Designing a minibinder for ferredoxin:thioredoxin reductase

The target is ferredoxin:thioredoxin reductase: MDMETREGMKKYLKQVAEKNSWIIIRDQQTFDDLLDGLVDNKKSYGYQSCPCRLASGKRDLDRDLICPCDYAPPDIEEFDACYCNLFLSSSFYDRNLDFIVVPERRSVKIENAAIEYLDNEKNMK

The starting binder, our first reference, is: QSLRAQLMDVLRRFREAAETDEPLHMSQNSFMMKAHHVRTDEEIKALIEETKTFMRSQGIDPN

This is the structural model for those sequences.
Amino acid sequence: MDMETREGMKKYLKQVAEKNSWIIIRDQQTFDDLLDGLVDNKKSYGYQSCPCRLASGKRDLDRDLICPCDYAPPDIEEFDACYCNLFLSSSFYDRNLDFIVVPERRSVKIENAAIEYLDNEKNMK
Amino acid sequence: QSLRAQLMDVLRRFREAAETDEPLHMSQNSFMMKAHHVRTDEEIKALIEETKTFMRSQGIDPN
């Protein structure tokens, strides 16, 4: 599947949800925005970095953000949704849940490393 | 503090201010996605000001 296309990325996300017993957000506008962000990141970086967080463009620094991110399983278990609300617990709609505010589980230290990398890369140009 | 760090501070403040307001969270997501595409100092400064202008229009103090 070609994840630099909307159809390829959508197929991948459905496979991820199936493997983890998660469901995908049904709100079409939210899904389309997140899908486009993932496709854009795949095109820009070579991997589907989380569209709701800053990507450094260095795979080693962004590894925890490659969708499904490292934080999605514990966030979905605790809050019924991942940070972007892309992936949801299987009972999300059956329990009449809606929008969920998921706190940031990613450490500030890791985010700061990404910022420092980008600042240093810019200065070297 | 670098311009990119300033942008991230503004975006973090925006997300905190959105609290449980879903439309504000979706707007913040859109600005974060724009941050993936800004490369030059001029582009980063423009996005900072665009983000702050939007926040003010929503009654959010960007400072």

Every structure and binding change described here is a computational prediction, not a measurement.

Binder H36, in helix 2, hydrogen-bonds to target N41 and the R53 backbone, and rests against A55. Is the H36→M variant at least as good as the reference?

Prediction: No, it falls far short. The model cannot place this variant reliably. Methionine probably fails to replace histidine's hydrogen bonds.

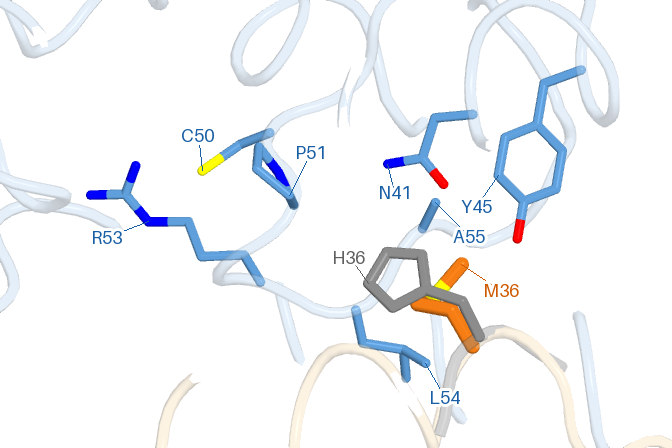
H36→M overlaid on the earlier pose, with the old side chain gray, the new one orange, and target residues including N41, R53 and A55 blue. Dashes in these pictures mark polar contacts in a single prediction; a bond that most other predictions lack is treated as absent in the text.

Binder N29, on the same helix, sits against target C52. Does N29→D enhance binding?

Prediction: No, it greatly reduces binding. No dependable pose emerges, perhaps because burying a negative charge here is costly.

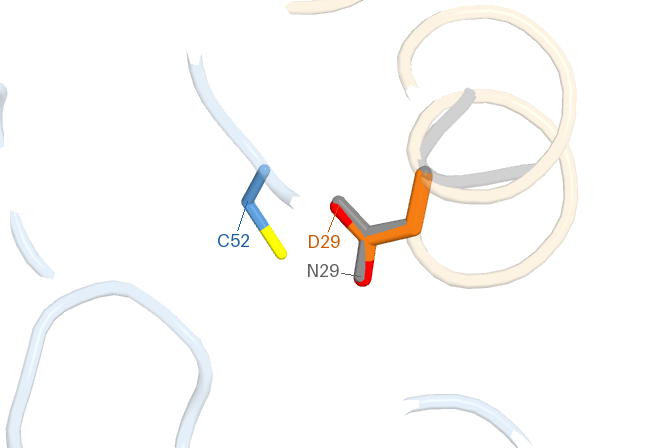
N29→D overlaid on the earlier pose, beside target C52.

Suppose H37→K is introduced in helix 2, where the histidine only grazes target D40. What happens to binding?

Prediction: It likely improves, and this variant becomes the reference. K37 forms a salt bridge with target D40, a plausible source of the gain. The pose also shifts: binder S2 gains contacts with target D119 and K122, while binder R15 and T20 lose theirs with target Y83 and V101.

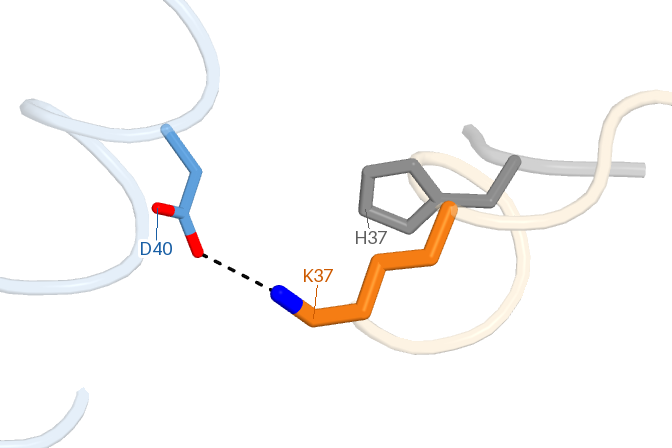
H37→K beside target D40.

Binder A5, in helix 1, lightly brushes target I115 and D119. Does A5→L measure up to the reference?

Prediction: No, it does far worse. Leucine presses against I115, but the binder moves, regaining R15's contacts with target Y83 and losing those S2 had gained. The larger side chain may not fit the previous pose.

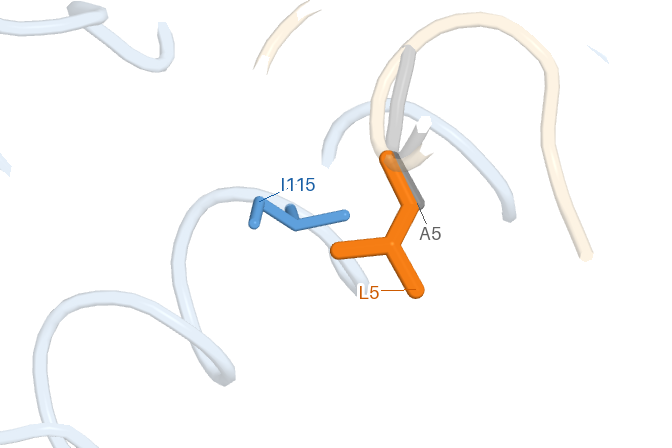
A5→L near target I115, with the old binder overlaid on the new pose.

In helix 2, binder E22 lies against target V101, and binder Q28 skims target Y83. Does E22→Y/Q28→H strengthen binding?

Prediction: Yes, it does, and both substitutions carry forward. Y22 hydrogen-bonds to target N85 and nestles against F99, I100 and V101, while H28 only grazes target C52 and Y83. Binder M33 also meets target D33. An aromatic ring seems suited to the largely hydrophobic patch, but this variant cannot separate the two substitutions.

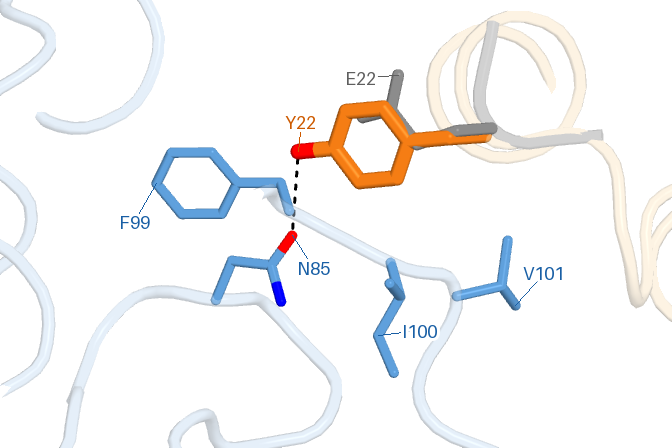
E22→Y among target N85, F99, I100 and V101.

Binder H28 has only marginal contact with target C52 and Y83. What would H28→M do to binding?

Prediction: Probably very little, so the reference stays. Methionine hardly reaches Y83, suggesting a peripheral position. A salt bridge between binder D41 and target K122 appears without evident benefit.

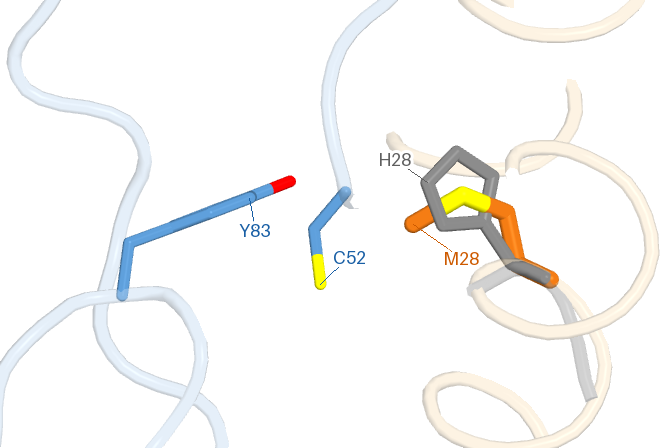
H28→M near target C52 and Y83.

Binder M32, in helix 2, lies across target loop residues C52, R53 and L54. Can M32→S hold its own against the reference?

Prediction: Yes, it matches the reference without replacing it. Serine touches C52 and hydrogen-bonds to its backbone, while binder M8 and L11 pick up target A114 and L54. These gains may offset the lost packing.

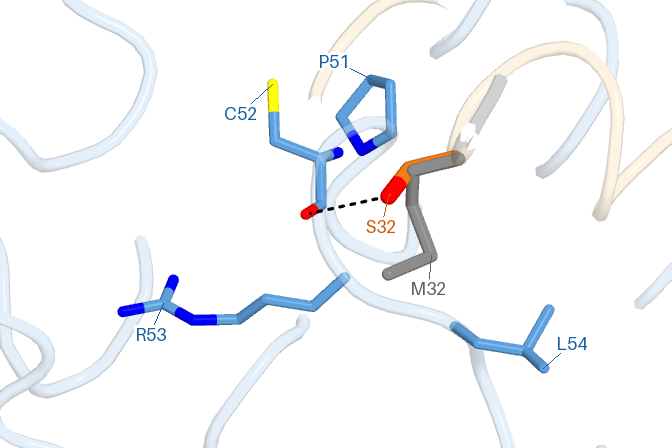
M32→S beside target P51, C52, R53 and L54.

Binder N29 still rests on target C52. Does N29→L improve binding?

Prediction: No, it reduces binding. Leucine keeps C52 and adds target Y83, but binder S2 loses contacts with target D119 and K122, and binder R15 loses a salt bridge to target E104. These distant losses may outweigh the added packing.

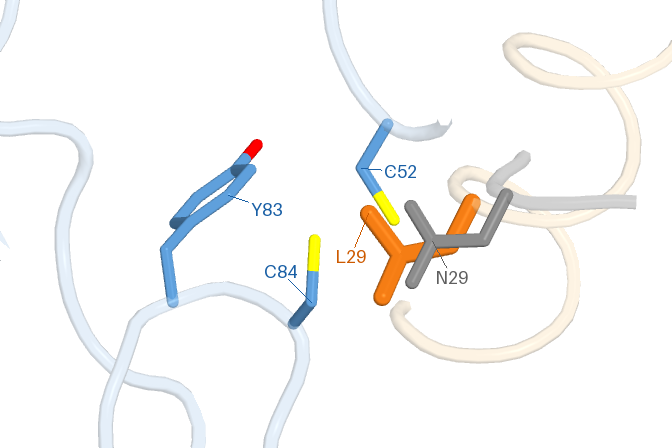
N29→L near target C52, Y83 and C84.

Binder R12, in helix 1, forms a salt bridge with target E111 and a hydrogen bond with N112. Binder H36 now hydrogen-bonds to target Y45 and the backbone of C50, P51 and R53. How would binding respond to R12→E/H36→E?

Prediction: It would probably weaken. E12 has no lasting contact, and E36 bonds to target Y45 and the A55 backbone but loses histidine's backbone partners. Repulsion from target E111, a poorer match to the loop, or both could be responsible.

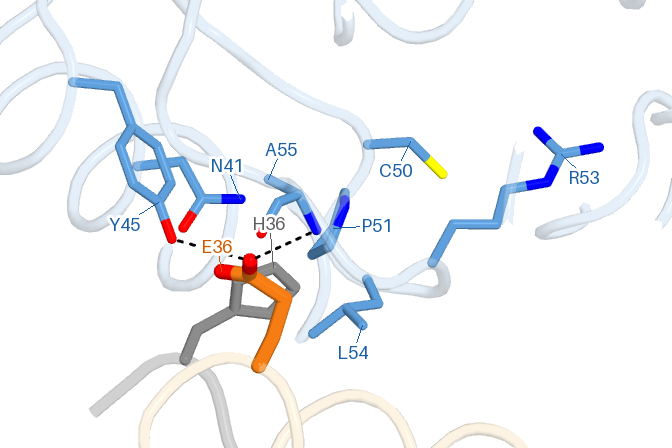
H36→E among target residues including Y45, R53 and A55.

Binder D21, in the loop before helix 2, scarcely reaches target V101. Does D21→T clear the bar set by the reference?

Prediction: No, it falls short. Threonine's contact with V101 is just as faint, so the contacts do not explain the decline.

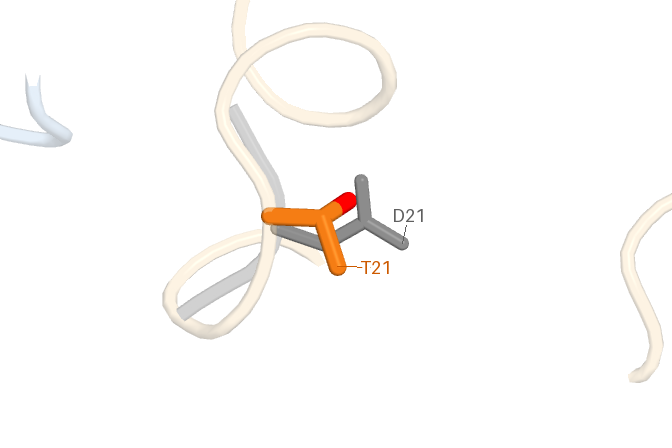
D21→T, with no target residue close enough to draw.

Besides its hydrogen bonds to target Y45 and the loop backbone, binder H36 fits against target N41, P51 and A55. Does H36→N enhance binding?

Prediction: Yes, it does, making this the new reference. N36 hydrogen-bonds to the backbone of target R53 and A55. Elsewhere, binder Y22 settles against target N85 and binder D41 pairs with target K122, while binder S2 and R15 lose contacts. A compact, neutral amide that both donates and accepts hydrogen bonds may suit this loop better than histidine.

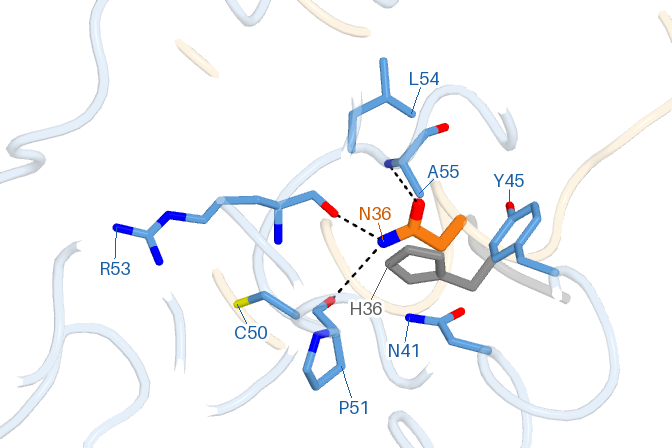
H36→N among target residues including N41, R53 and A55.

Binder R15, in helix 1, now leans on target E104. Suppose we make R15→K: how does binding change?

Prediction: Probably hardly at all, and R15 stays. Lysine only skims target Y83 and E104, which suggests arginine's contact contributes little here.

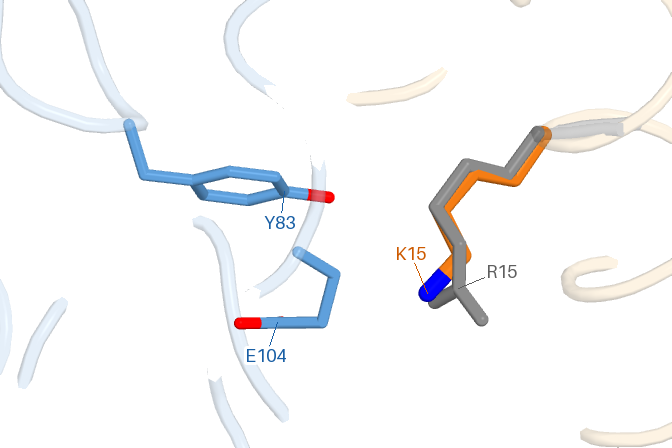
R15→K near target Y83 and E104.

Binder H28 grazes target Y83, and binder N29 contacts target C52. Is H28→M/N29→L at least the equal of the reference?

Prediction: Yes, it is about level, though neither substitution is kept. M28 remains peripheral, L29 touches target C52 and Y83, and binder R15 regains its salt bridge to target E104. Leucine's earlier penalty is absent, possibly because of M28 or because the reference now carries N36.

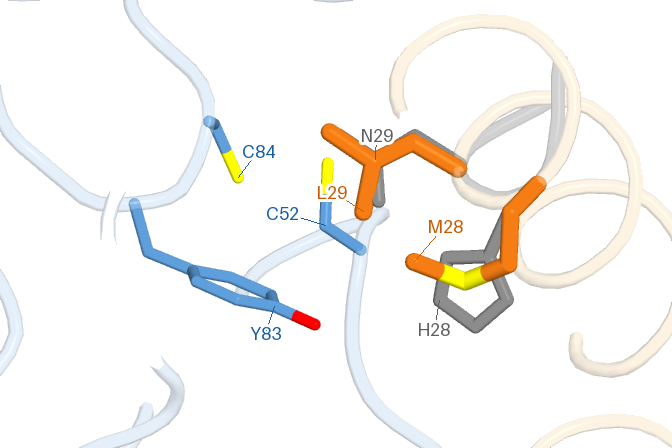
H28→M/N29→L near target C52, Y83 and C84.

In helix 2, binder H25 sits against target Y83 and V101, while binder N36 bonds to the backbone of target R53 and A55. Does H25→Y/N36→E tighten binding?

Prediction: No, it weakens binding sharply. Y25 keeps its neighbors and adds a hydrogen bond to the Y83 backbone, while E36 trades the loop backbone for target Y45. That trade is a plausible cause, although glutamate at 36 is never tested alone.

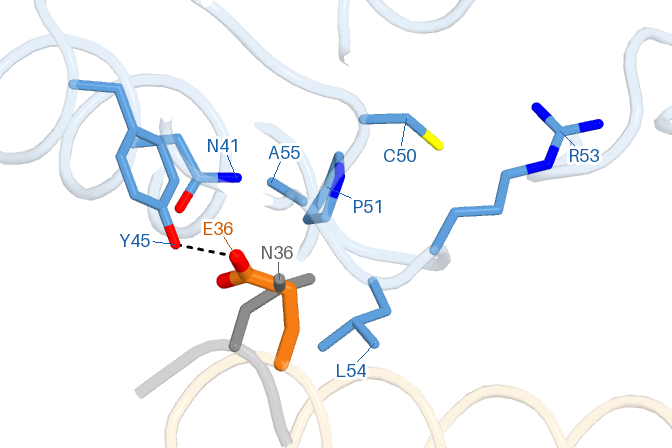
N36→E among target residues including Y45, R53 and A55.

Binder M32 still spans target C52, R53 and L54. What happens to binding with M32→V?

Prediction: Likely little change, and M32 is retained. Valine keeps C52 and R53 but loses L54, while binder R4 gains a hydrogen bond to the target A55 backbone. As with serine, a shorter side chain seems sufficient.

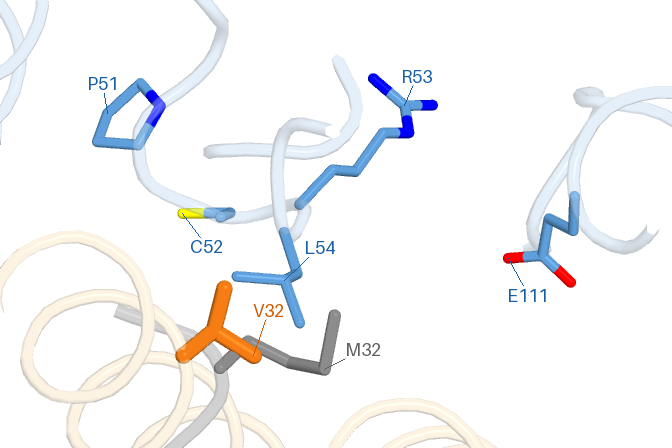
M32→V near target residues including C52, R53 and L54.

Binder E19, in helix 1, makes glancing contact with target V101. Does E19→L keep pace with the reference?

Prediction: Yes, it roughly ties, leaving the reference unchanged. Leucine also barely reaches V101, so its hydrophobic surface probably goes unused.

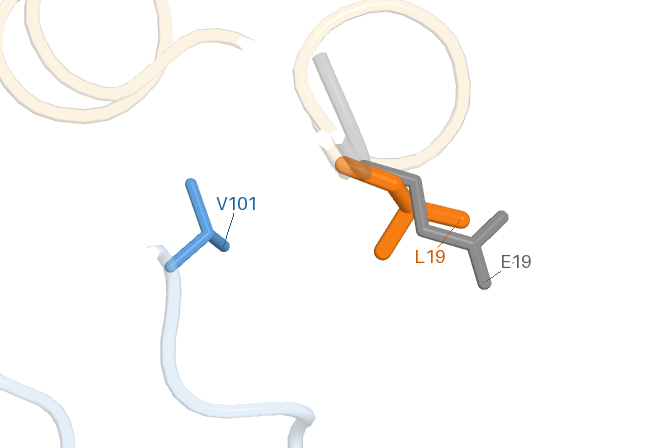
E19→L near target V101.

Binder Y22 hydrogen-bonds to target N85 and lies against N85, F99 and I100. Does Y22→F enhance binding?

Prediction: No, binding is essentially unaltered, and Y22 stays. Phenylalanine loses the hydrogen bond but keeps the packing and adds target V101. The ring appears to matter more than the hydroxyl.

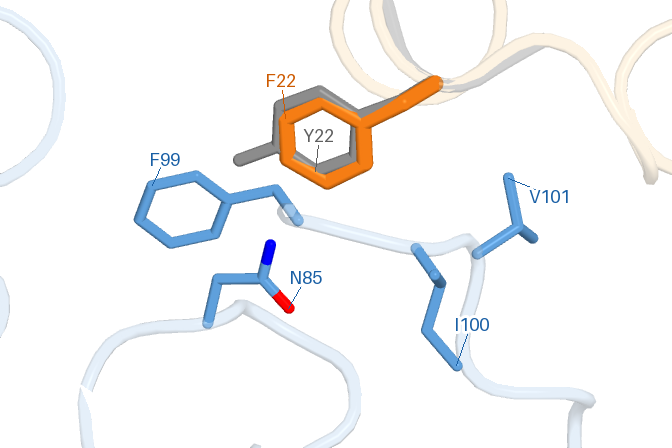
Y22→F among target N85, F99, I100 and V101.

The best design carries E22→Y/Q28→H/H36→N/H37→K and is predicted to bind far better than the starting binder, with a confidently modelled interface: QSLRAQLMDVLRRFREAAETDYPLHMSHNSFMMKANKVRTDEEIKALIEETKTFMRSQGIDPN

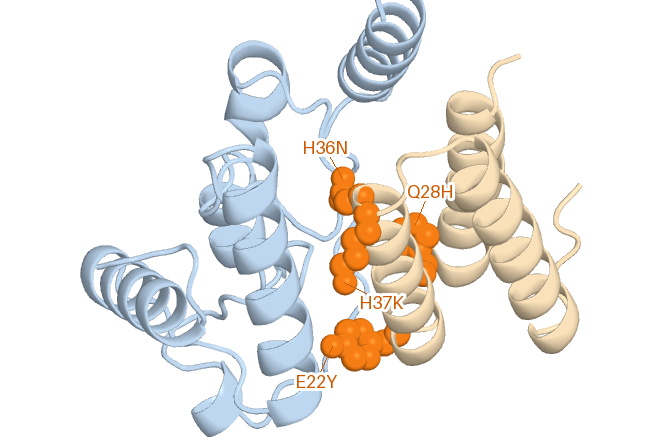
The final complex, with the target pale blue, the binder pale orange, and side chains that differ from the start as orange spheres.

The predictions favor a binder whose helix 2 follows the target loop from C50 to A55. On that helix, they prefer asparagine at 36 to hydrogen-bond with the loop backbone and lysine at 37 to pair with target D40. Tyrosine or phenylalanine at 22 fits the patch around target F99 and I100, although the gain there comes together with H28. Binder N29 and M33 also line the loop, while position 32 accepts methionine, valine or serine, and 28 accepts histidine or methionine. On helix 1, the best model keeps hydrophobic M8 against target L54 and I115, and positive R12 opposite target E111.

The predictions argue against methionine at binder position 36, aspartate at 29, leucine at 5 and threonine at 21, and leucine at 29 is tolerated only in some contexts. Both combinations with glutamate at 36 also fare poorly, so a neutral, polar side chain is the best-supported choice there.